Antibody Fv design against a Fusarium RanBP2-type domain-containing protein

The target is a RanBP2-type domain-containing protein from Fusarium, possibly just one domain of it: MIETYDKPPETILFWQCRQRLDTKTKCKYLNNKENMTCNGCKSKRGKGDVALDQYKRKIGVLQKVEGVVEYWEHLEPKDSIQEGGTGV

The starting Fv, numbered sequentially along each chain: VH: QVQLVQSGGGLVQPGGSLRVSCAASGFTLGDYDMDWVRQAPGKGFEWVGRSGSEAQGLTTEYAASVRGRFTISRHTSEDLLYLELNTVKTEDTAVYFCARGKPQKGYPPLQELLFGIWGQGTMVTVSS VL: DIQMTQSPSSVSASVGDRVIITCRASQGIDNDLAWYQQKPGRAPRLLIYDADDLESGVPSRFSGRGSGTEFTLTINSLQPEDFATYYCQQDDDYLPTFGGGTKVEIK

The two are predicted to dock like this:
């Protein structure tokens, strides 16, 4: 059901580590796309980690890693408009 | 002991500019992400933007509604955070809060407390 | 973006009542959910983080529950000082979003 690609979304600039540190805590450290290891928790980029664009919007999720190949879900970002916001 | 004290704000005409300030005490501002969140009169909250910690390279992010018009900056040696509102619209009328985000500590992260500490809020009124 | 939907929008209750507020996320957010209390003219106060962890200094009559997409805040014995508006906020996505709020009025 989930379509994956063997490369991250083309507009990736950052990725957020989503690796668990304990049962209630995820890392969430922000990394440049060139880093293959999280500067926060030192985990290799892996399943669950999130690709972000230049505006830090979620554009992809790493679904699995097989050897050196990463398989990414690609997402189309949308901006959120909250009550009282000005949104366009 | 740990607190954020805001200043600035007030009345501004559409198309105008103003700056609001946020002073940290009891902690080192550079160690944390810092966010701006606004609340229009009688409404809920809208995230405005984030200034990343020094460990995050002091990057800035903005909500689409303010991108290109607002600027977040820091005077880190004085533990001051700024929000500059430019080319303001009536829709920007709100109370603006600064809030402390995540710490720069990467391993292991000690807390996931986003917005545990808020400033008192600063009213900005955009009216012609 | 992750939409946060709160219900009810308001509730009237008496001192001593049990009040339950619901927050629903448009997608799974694990336990990355916070609850805030805001009184008129004041900054919000963090009550609950990580869905069910009480912030220091918050009375034990407040409790949080839930994971994934469905979350509740419970006030087990409403006190006069609990008259306020309550907001949920997701901390799963890099960009945070808030619920629309629930106003608790004391009868």
């Amino acid at each position: 059901m989930i379509e994956t690609y063997d490369k991250p979304p083309e507009t990736i600039l950052f990725w957020q580590c989503r690796q668990r540190l304990d049962t209630k805590t995820k890392c969430k450290y922000l990394n440049n796309k060139e880093n293959m290891t999280c500067n926060g928790c030192k985990s290799k980029r892996g399943k669950g980690d999130v690709a972000l664009d230049q505006y830090k919007r979620k554009i992809g999720v790493l679904q699995k890693v097989e050897g050196v190949v990463e398989y990414w879900e690609h997402l189309e970002p949308k901006d959120s408009i909250q009550e009282g916001g000005t949104g366009v | 002991q740990v607190q954020l004290v805001q200043s600035g704000g007030g009345l501004v005409q559409p198309g105008g500019s103003l700056r609001v300030s946020c002073a940290a005490s009891g902690f080192t501002l550079g160690d944390y992400d810092m966010d701006w969140v606004r609340q229009a009169p009688g409404k809920g909250f809208e995230w405005v933007g984030r200034s990343g910690s020094e460990a995050q390279g002091l990057t800035t992010e903005y909500a689409a509604s303010v991108r290109g018009r607002f600027t977040i900056s820091r005077h880190t040696s004085e533990d001051l955070l700024y929000l500059e509102l430019n080319t303001v619209k009536t829709e920007d009328t709100a109370v603006y809060f600064c809030a402390r985000g995540k710490p720069q500590k990467g391993y292991p992260p000690l807390q996931e407390l986003l917005f545990g500490i808020w400033g008192q809020g600063t009213m900005v009124t955009v009216s012609s | 973006d992750i939409q946060m939907t709160q219900s009810p929008s308001s509730v009237s209750a008496s001192v001593g009542d049990r009040v339950i507020i619901t927050c629903r996320a448009s997608q799974g957010i694990d336990n990355d959910l916070a609850w805030y209390q805001q009184k008129p003219g004041r900054a919000p106060r963090l009550l609950i983080y990580d869905a069910d962890d009480l912030e220091s200094g918050v009375p034990s009559r407040f409790s949080g529950r839930g994971s994934g997409t469905e979350f509740t805040l419970t006030i087990n014995s409403l006190q006069p000082e609990d008259f306020a508006t309550y907001y949920c906020q997701q901390d799963d996505d890099y960009l945070p979003t808030f619920g629309g709020g629930t106003k608790v009025e004391i009868k």

All structures and binding effects described here are inferred by computation, not measured.

1. With the starting Fv as the template, the variant combines heavy-chain G106S in CDR-H3 with light-chain Y94R in CDR-L3. The glycine only grazes target Y29 and G40, while the tyrosine rests against target L30, L52 and K56. In silico, this looks like a large downgrade, and the template stays. No reliable pose emerges, so there are no new contacts to read. Arginine plausibly suits two leucines and a lysine poorly, but the serine may share the blame.

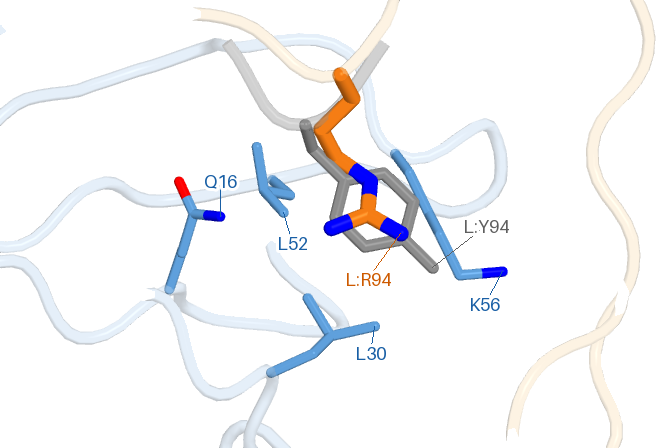
Light-chain Y94R, with the old side chain in gray, the new one in orange, and target Q16, L30, L52 and K56 in blue. Dashes in these pictures mark polar contacts in a single prediction; the text counts only contacts that most of the models share.

2. Light-chain D30P replaces a CDR-L1 aspartate that forms a salt bridge with target K26. The swap is predicted to weaken binding and is dropped. The proline finds no lasting contact, and the Fv shifts on the target. Losing the charge pair probably hurts, and proline may also constrain the loop.

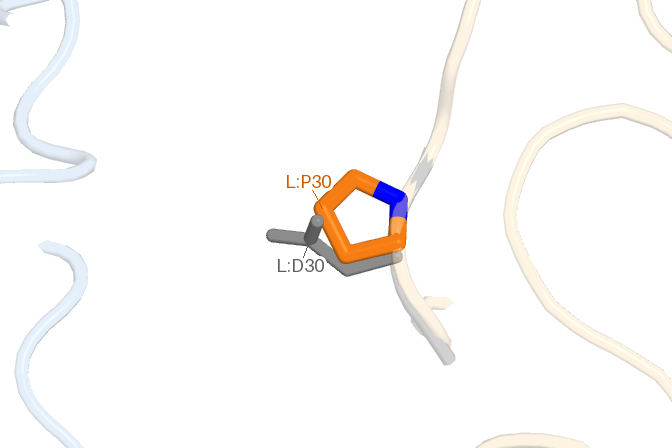
Light-chain D30P, with the old binder superimposed on the new pose and no target residue near enough to draw.

3. Heavy-chain G106R comes with light-chain D32N in CDR-L1. The glycine brushes target Y29 and G40, and the aspartate pairs with target K26 and K28. The computed verdict is neutral, so the template stands. In a shifted pose, the arginine lies against target L21 and pairs with D22, while the asparagine hydrogen-bonds to target K28. Light-chain N31 gains a bond to the backbone of target K24, but heavy-chain Y107 loses target C41 and light-chain D92 loses target K26. Gains and losses may simply cancel.

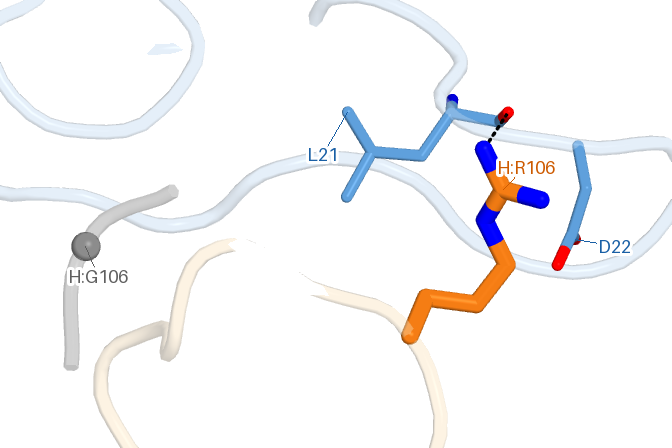
Heavy-chain G106R beside target L21 and D22, with the old binder superimposed on the new pose.

4. Light-chain D32R/L95Y changes the aspartate between target K26 and K28, along with a CDR-L3 leucine that touches target K56. Checked computationally, the pair looks like a downgrade and is set aside. The pose moves, the arginine sits against target K28, and the tyrosine meets target I81 instead of K56. Light-chain D92 also loses its bridge to target K26. Repulsion between arginine and lysine is a likely cost, though neither swap is tested alone.

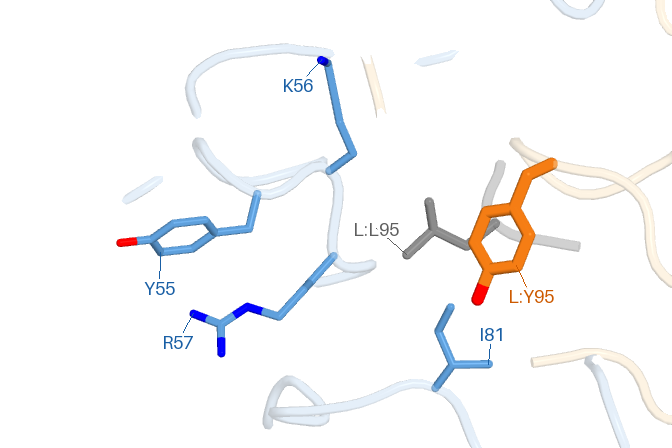
Light-chain L95Y with target Y55, K56, R57 and I81.

5. Heavy-chain Y107A removes a CDR-H3 ring that lies over target G40 and C41. The variant is predicted to bind about as well as the template, which is retained. Alanine only skims target G40, so the ring's contacts seem to contribute little.

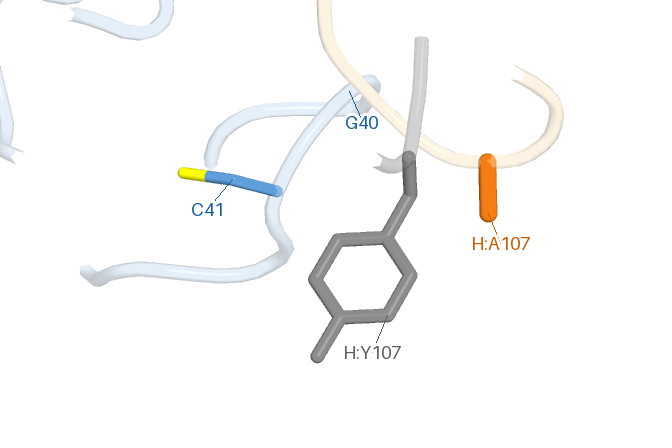
Heavy-chain Y107A with target G40 and C41.

6. Heavy-chain A55P/T59Y alters two CDR-H2 residues in glancing contact with target Y29 and K56, respectively. The modelled verdict is a loss, and neither is kept. The proline still only grazes target Y29, while the tyrosine leans on target L30 and K56. As the Fv resettles, heavy-chain E61 also reaches target Y55. These added contacts do not explain the result.

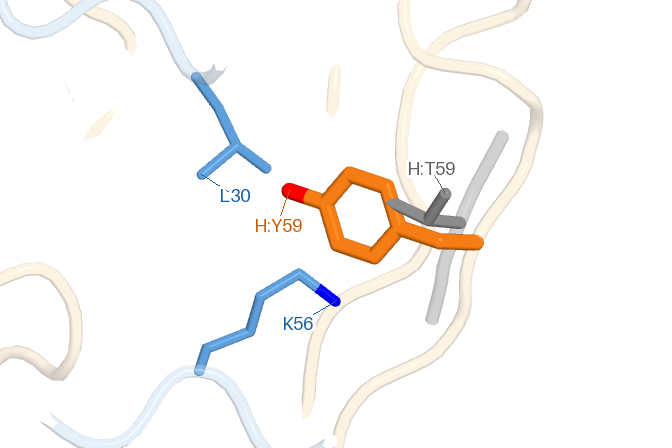
Heavy-chain T59Y with target L30 and K56.

7. Light-chain Y94F takes the hydroxyl off the ring that contacts target L30, L52 and K56. In silico it looks like a step down, so the tyrosine stays. Phenylalanine holds on to target L30 and K56 but loses L52 in an altered pose. An aromatic ring alone is apparently not enough, and the hydroxyl may supply the reach that seats it.

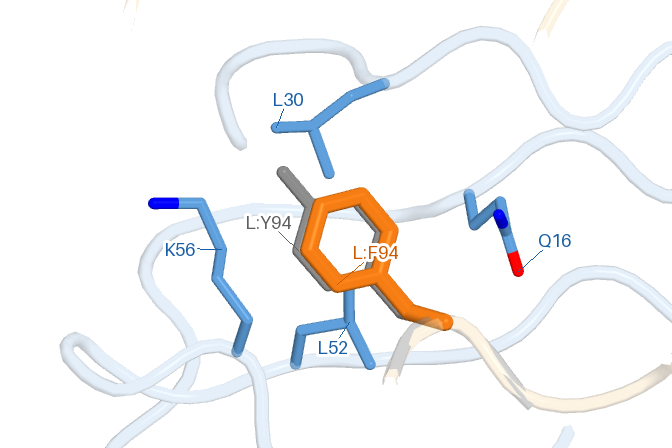
Light-chain Y94F with target Q16, L30, L52 and K56.

8. Heavy-chain G106L and light-chain D32Y replace the glycine near target Y29 and G40 and the aspartate bridging target K26 and K28. Together they worsen predicted binding, and the template is unchanged. The leucine meets target N39 and G40, and the tyrosine lies among target R18, K26 and K28. The pose shifts, bringing heavy-chain K102 and Q104 against target K28 and Y29, while light-chain D92 trades target K26 for K58. The extra packing may not repay the lost salt bridges, although either swap could be responsible.

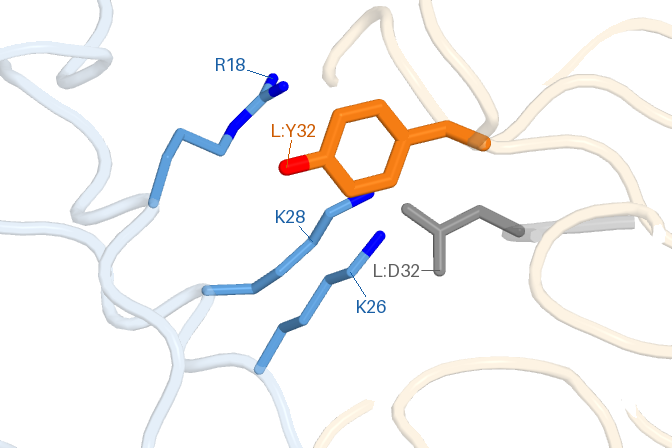
Light-chain D32Y with target R18, K26 and K28.

9. Heavy-chain Y107F removes just the hydroxyl from the tyrosine over target G40 and C41. The computed verdict is a draw, and the swap is not adopted. With the Fv repositioned, phenylalanine keeps both contacts and adds target L21 and C27. As with alanine, the amount of packing from this position seems to matter little.

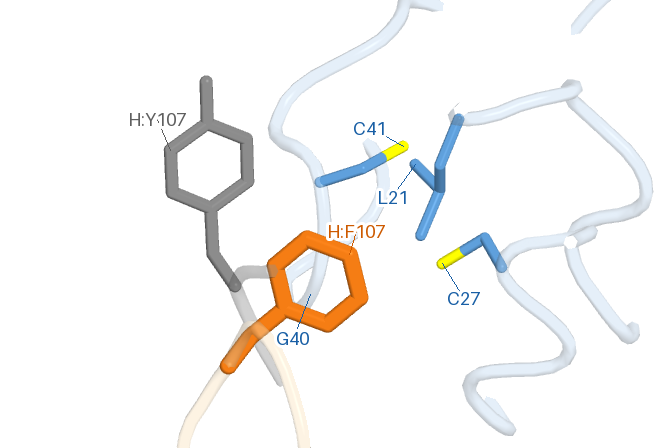
Heavy-chain Y107F with target L21, C27, G40 and C41.

10. Heavy-chain Y107L puts an aliphatic side chain in place of the same ring on target G40 and C41. In the model it looks like a wash, leaving the template as it is. Leucine makes no persistent contact, and in the shifted pose light-chain D30 nestles against target K26. The ring again appears dispensable.

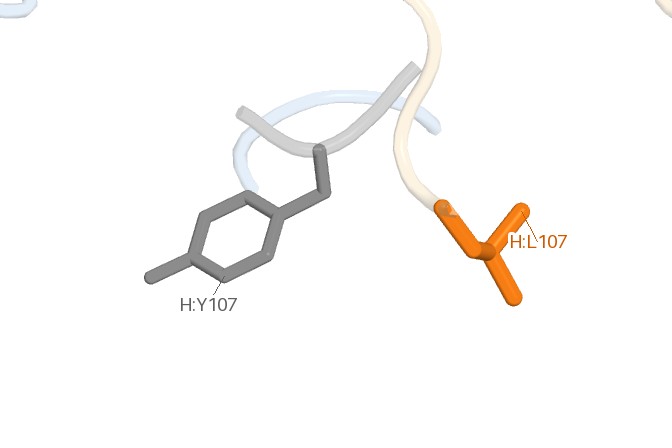
Heavy-chain Y107L, with the old binder overlaid on the new pose and no target residue within drawing distance.

11. Heavy-chain Y107K is paired with light-chain N31R in CDR-L1. The tyrosine covers target G40 and C41, and the asparagine just reaches target K24. Predicted binding is essentially unchanged, and neither swap is carried forward. The pose moves and neither new side chain engages the target consistently, which may be why two added positive charges are tolerated near so basic a surface.

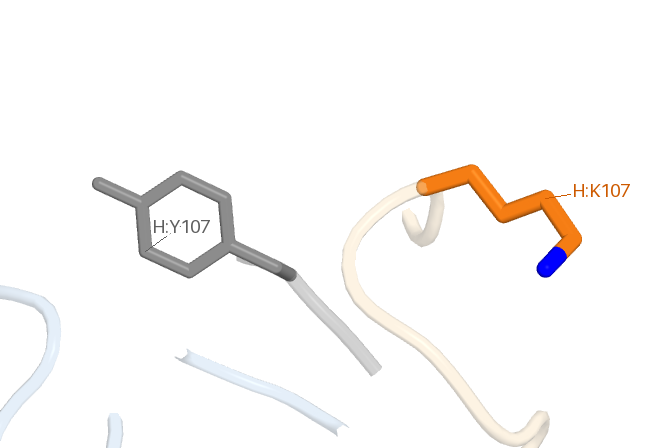
Heavy-chain Y107K, with the old binder overlaid on the new pose and no target residue close enough to show.

12. Light-chain D92N neutralizes a CDR-L3 aspartate that forms salt bridges with target R18 and K26, plus a backbone hydrogen bond to R18. The predicted verdict is a gain, and this variant becomes the template. Asparagine keeps the backbone bond and gives up both bridges. As the Fv shifts, heavy-chain A55 bonds through its backbone to target Y29, heavy-chain Q104 bonds to the backbone of target K26, and heavy-chain L110 meets target C27. Heavy-chain Y107 leaves target C41. Releasing the charge pairs may allow a pose that suits the heavy chain better.

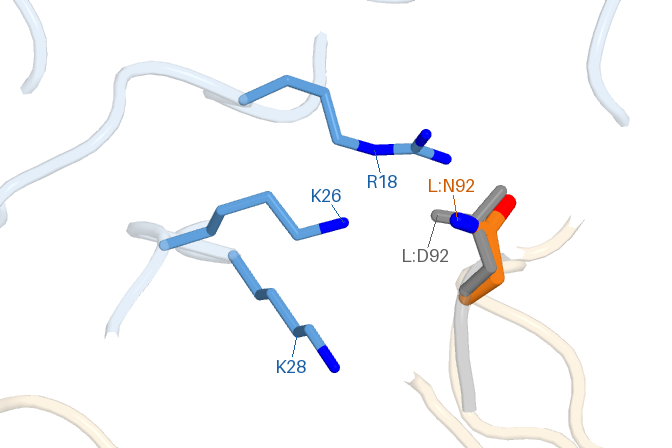
Light-chain D92N with target R18, K26 and K28.

13. Heavy-chain Q104I changes a CDR-H3 glutamine that now touches target T25 and hydrogen-bonds to the backbone of K26. Checked in silico, it looks like an upgrade and joins the template. Isoleucine cannot make that bond, but it contacts both target L21 and T25. Heavy-chain L110 also reaches target L21, and light-chain N31 bonds to the backbone of target K24. A small hydrophobic cluster around the target leucine is probably worth more than the lost polar contact.

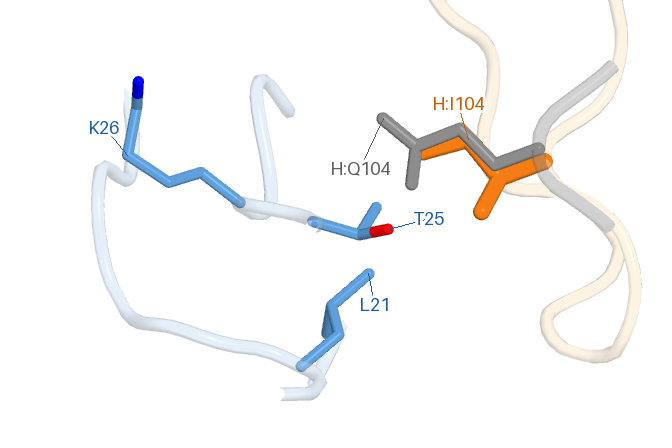
Heavy-chain Q104I with target L21, T25 and K26.

14. Heavy-chain P109H in CDR-H3 accompanies light-chain D32E. The proline has no stable partner on the target, and the aspartate pairs with target K26 and K28. The variant is predicted to bind better, so both swaps enter the template. Histidine hydrogen-bonds to the backbone of target G40, while glutamate lies along target K28 and bridges to both it and R18. Light-chain D30 also pairs with target R18, and the backbone of heavy-chain T60 bonds to target K56. The longer acid, the histidine's new bond or both could account for the gain.

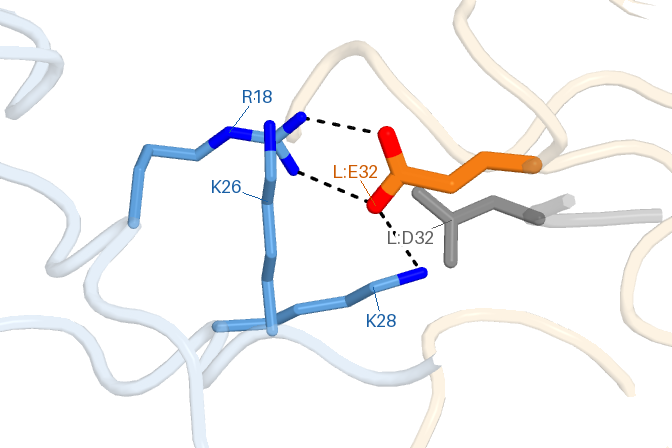
Light-chain D32E with target R18, K26 and K28.

15. Light-chain N31V replaces the amide that hydrogen-bonds to the backbone of target K24. The computed verdict is a loss, so the template keeps asparagine. Valine touches target K24 without that bond. Light-chain D30 and E32 both lose their bridges to target R18, with D30 turning to target R20, while light-chain N92 gains a hydrogen bond to target R18. The asparagine probably helps hold CDR-L1 where its acids can reach R18.

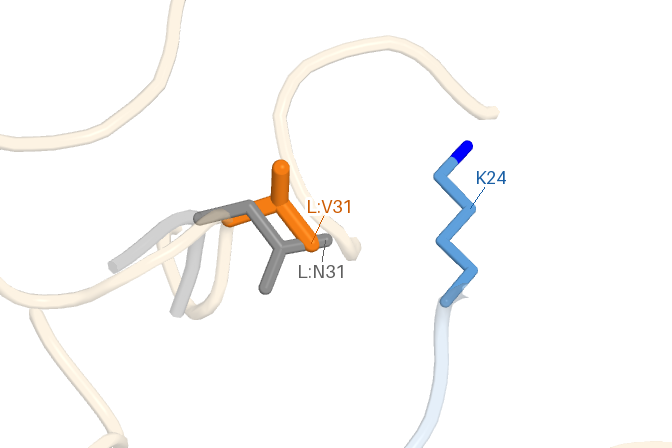
Light-chain N31V with target K24.

16. Light-chain N92D restores the original aspartate at a position whose backbone bonds to target R18. In silico this looks like a downgrade, and it is not kept. Aspartate retains the bond and recovers its bridges to target R18 and K26. However, light-chain D30 and E32 lose target R18, and heavy-chain T60 loses its bond to target K56. Competition for the arginine may contribute, but asparagine is also favored in variant 12, before those CDR-L1 bridges exist, so an acid here seems more generally to cost contacts elsewhere.

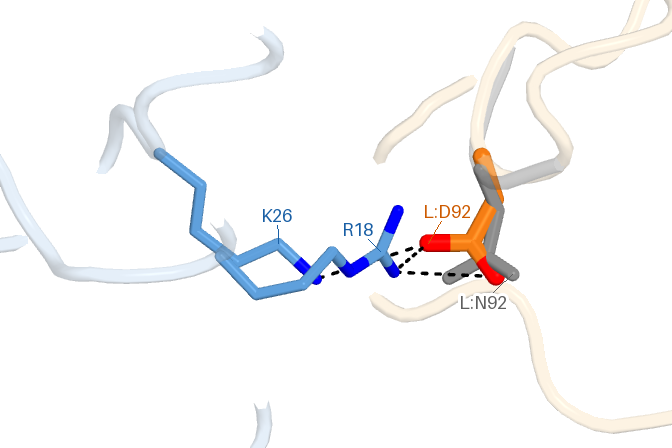
Light-chain N92D with target R18 and K26.

The best design is variant 14, which carries heavy-chain Q104I/P109H and light-chain D32E/D92N. Its interface is modelled with confidence, and it is predicted to bind far better than the starting Fv.

Final sequence: VH: QVQLVQSGGGLVQPGGSLRVSCAASGFTLGDYDMDWVRQAPGKGFEWVGRSGSEAQGLTTEYAASVRGRFTISRHTSEDLLYLELNTVKTEDTAVYFCARGKPIKGYPHLQELLFGIWGQGTMVTVSS VL: DIQMTQSPSSVSASVGDRVIITCRASQGIDNELAWYQQKPGRAPRLLIYDADDLESGVPSRFSGRGSGTEFTLTINSLQPEDFATYYCQQDNDYLPTFGGGTKVEIK

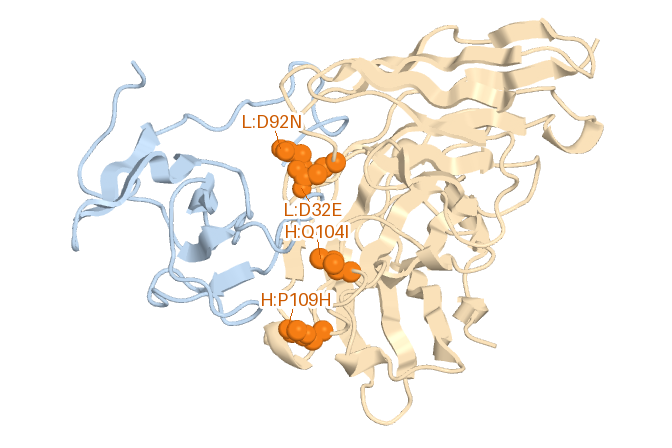
The final complex, with the target in pale blue, the Fv in pale orange and the side chains that differ from the start as orange spheres.

The predictions favor carefully placed acids against the target's basic stretch. Light-chain D30, E32 and D91 share target R18, K26 and K28, light-chain D52 and D53 pair with target K24, and heavy-chain E112 also meets target K28. More negative charge is not always better, since light-chain position 92 prefers asparagine to aspartate in both backgrounds tried. At light-chain position 31, an amide that bonds to the target backbone is preferred to valine.

Alongside the charges, the models favor a hydrophobic side chain at heavy-chain position 104, joining heavy-chain L110 around target L21. They also favor tyrosine, hydroxyl included, at light-chain position 94 against target Q16, L30, L52 and K56. Heavy-chain E61 and light-chain L95 flank that same lysine, and heavy-chain A55 and Q56 meet target Y29. Heavy-chain H109 and light-chain E32 are supported only as a pair. Heavy-chain position 107 accepts very different side chains, at least in the starting Fv.

The predictions argue against proline at light-chain position 30 and phenylalanine at 94. Less directly, because each comes with a second swap, they disfavor arginine at light-chain position 94 and arginine or tyrosine at 32, and they disfavor heavy-chain A55P/T59Y as a pair. Extra contacts alone do not ensure better predicted binding, so each swap is best judged by what it does to the whole interface.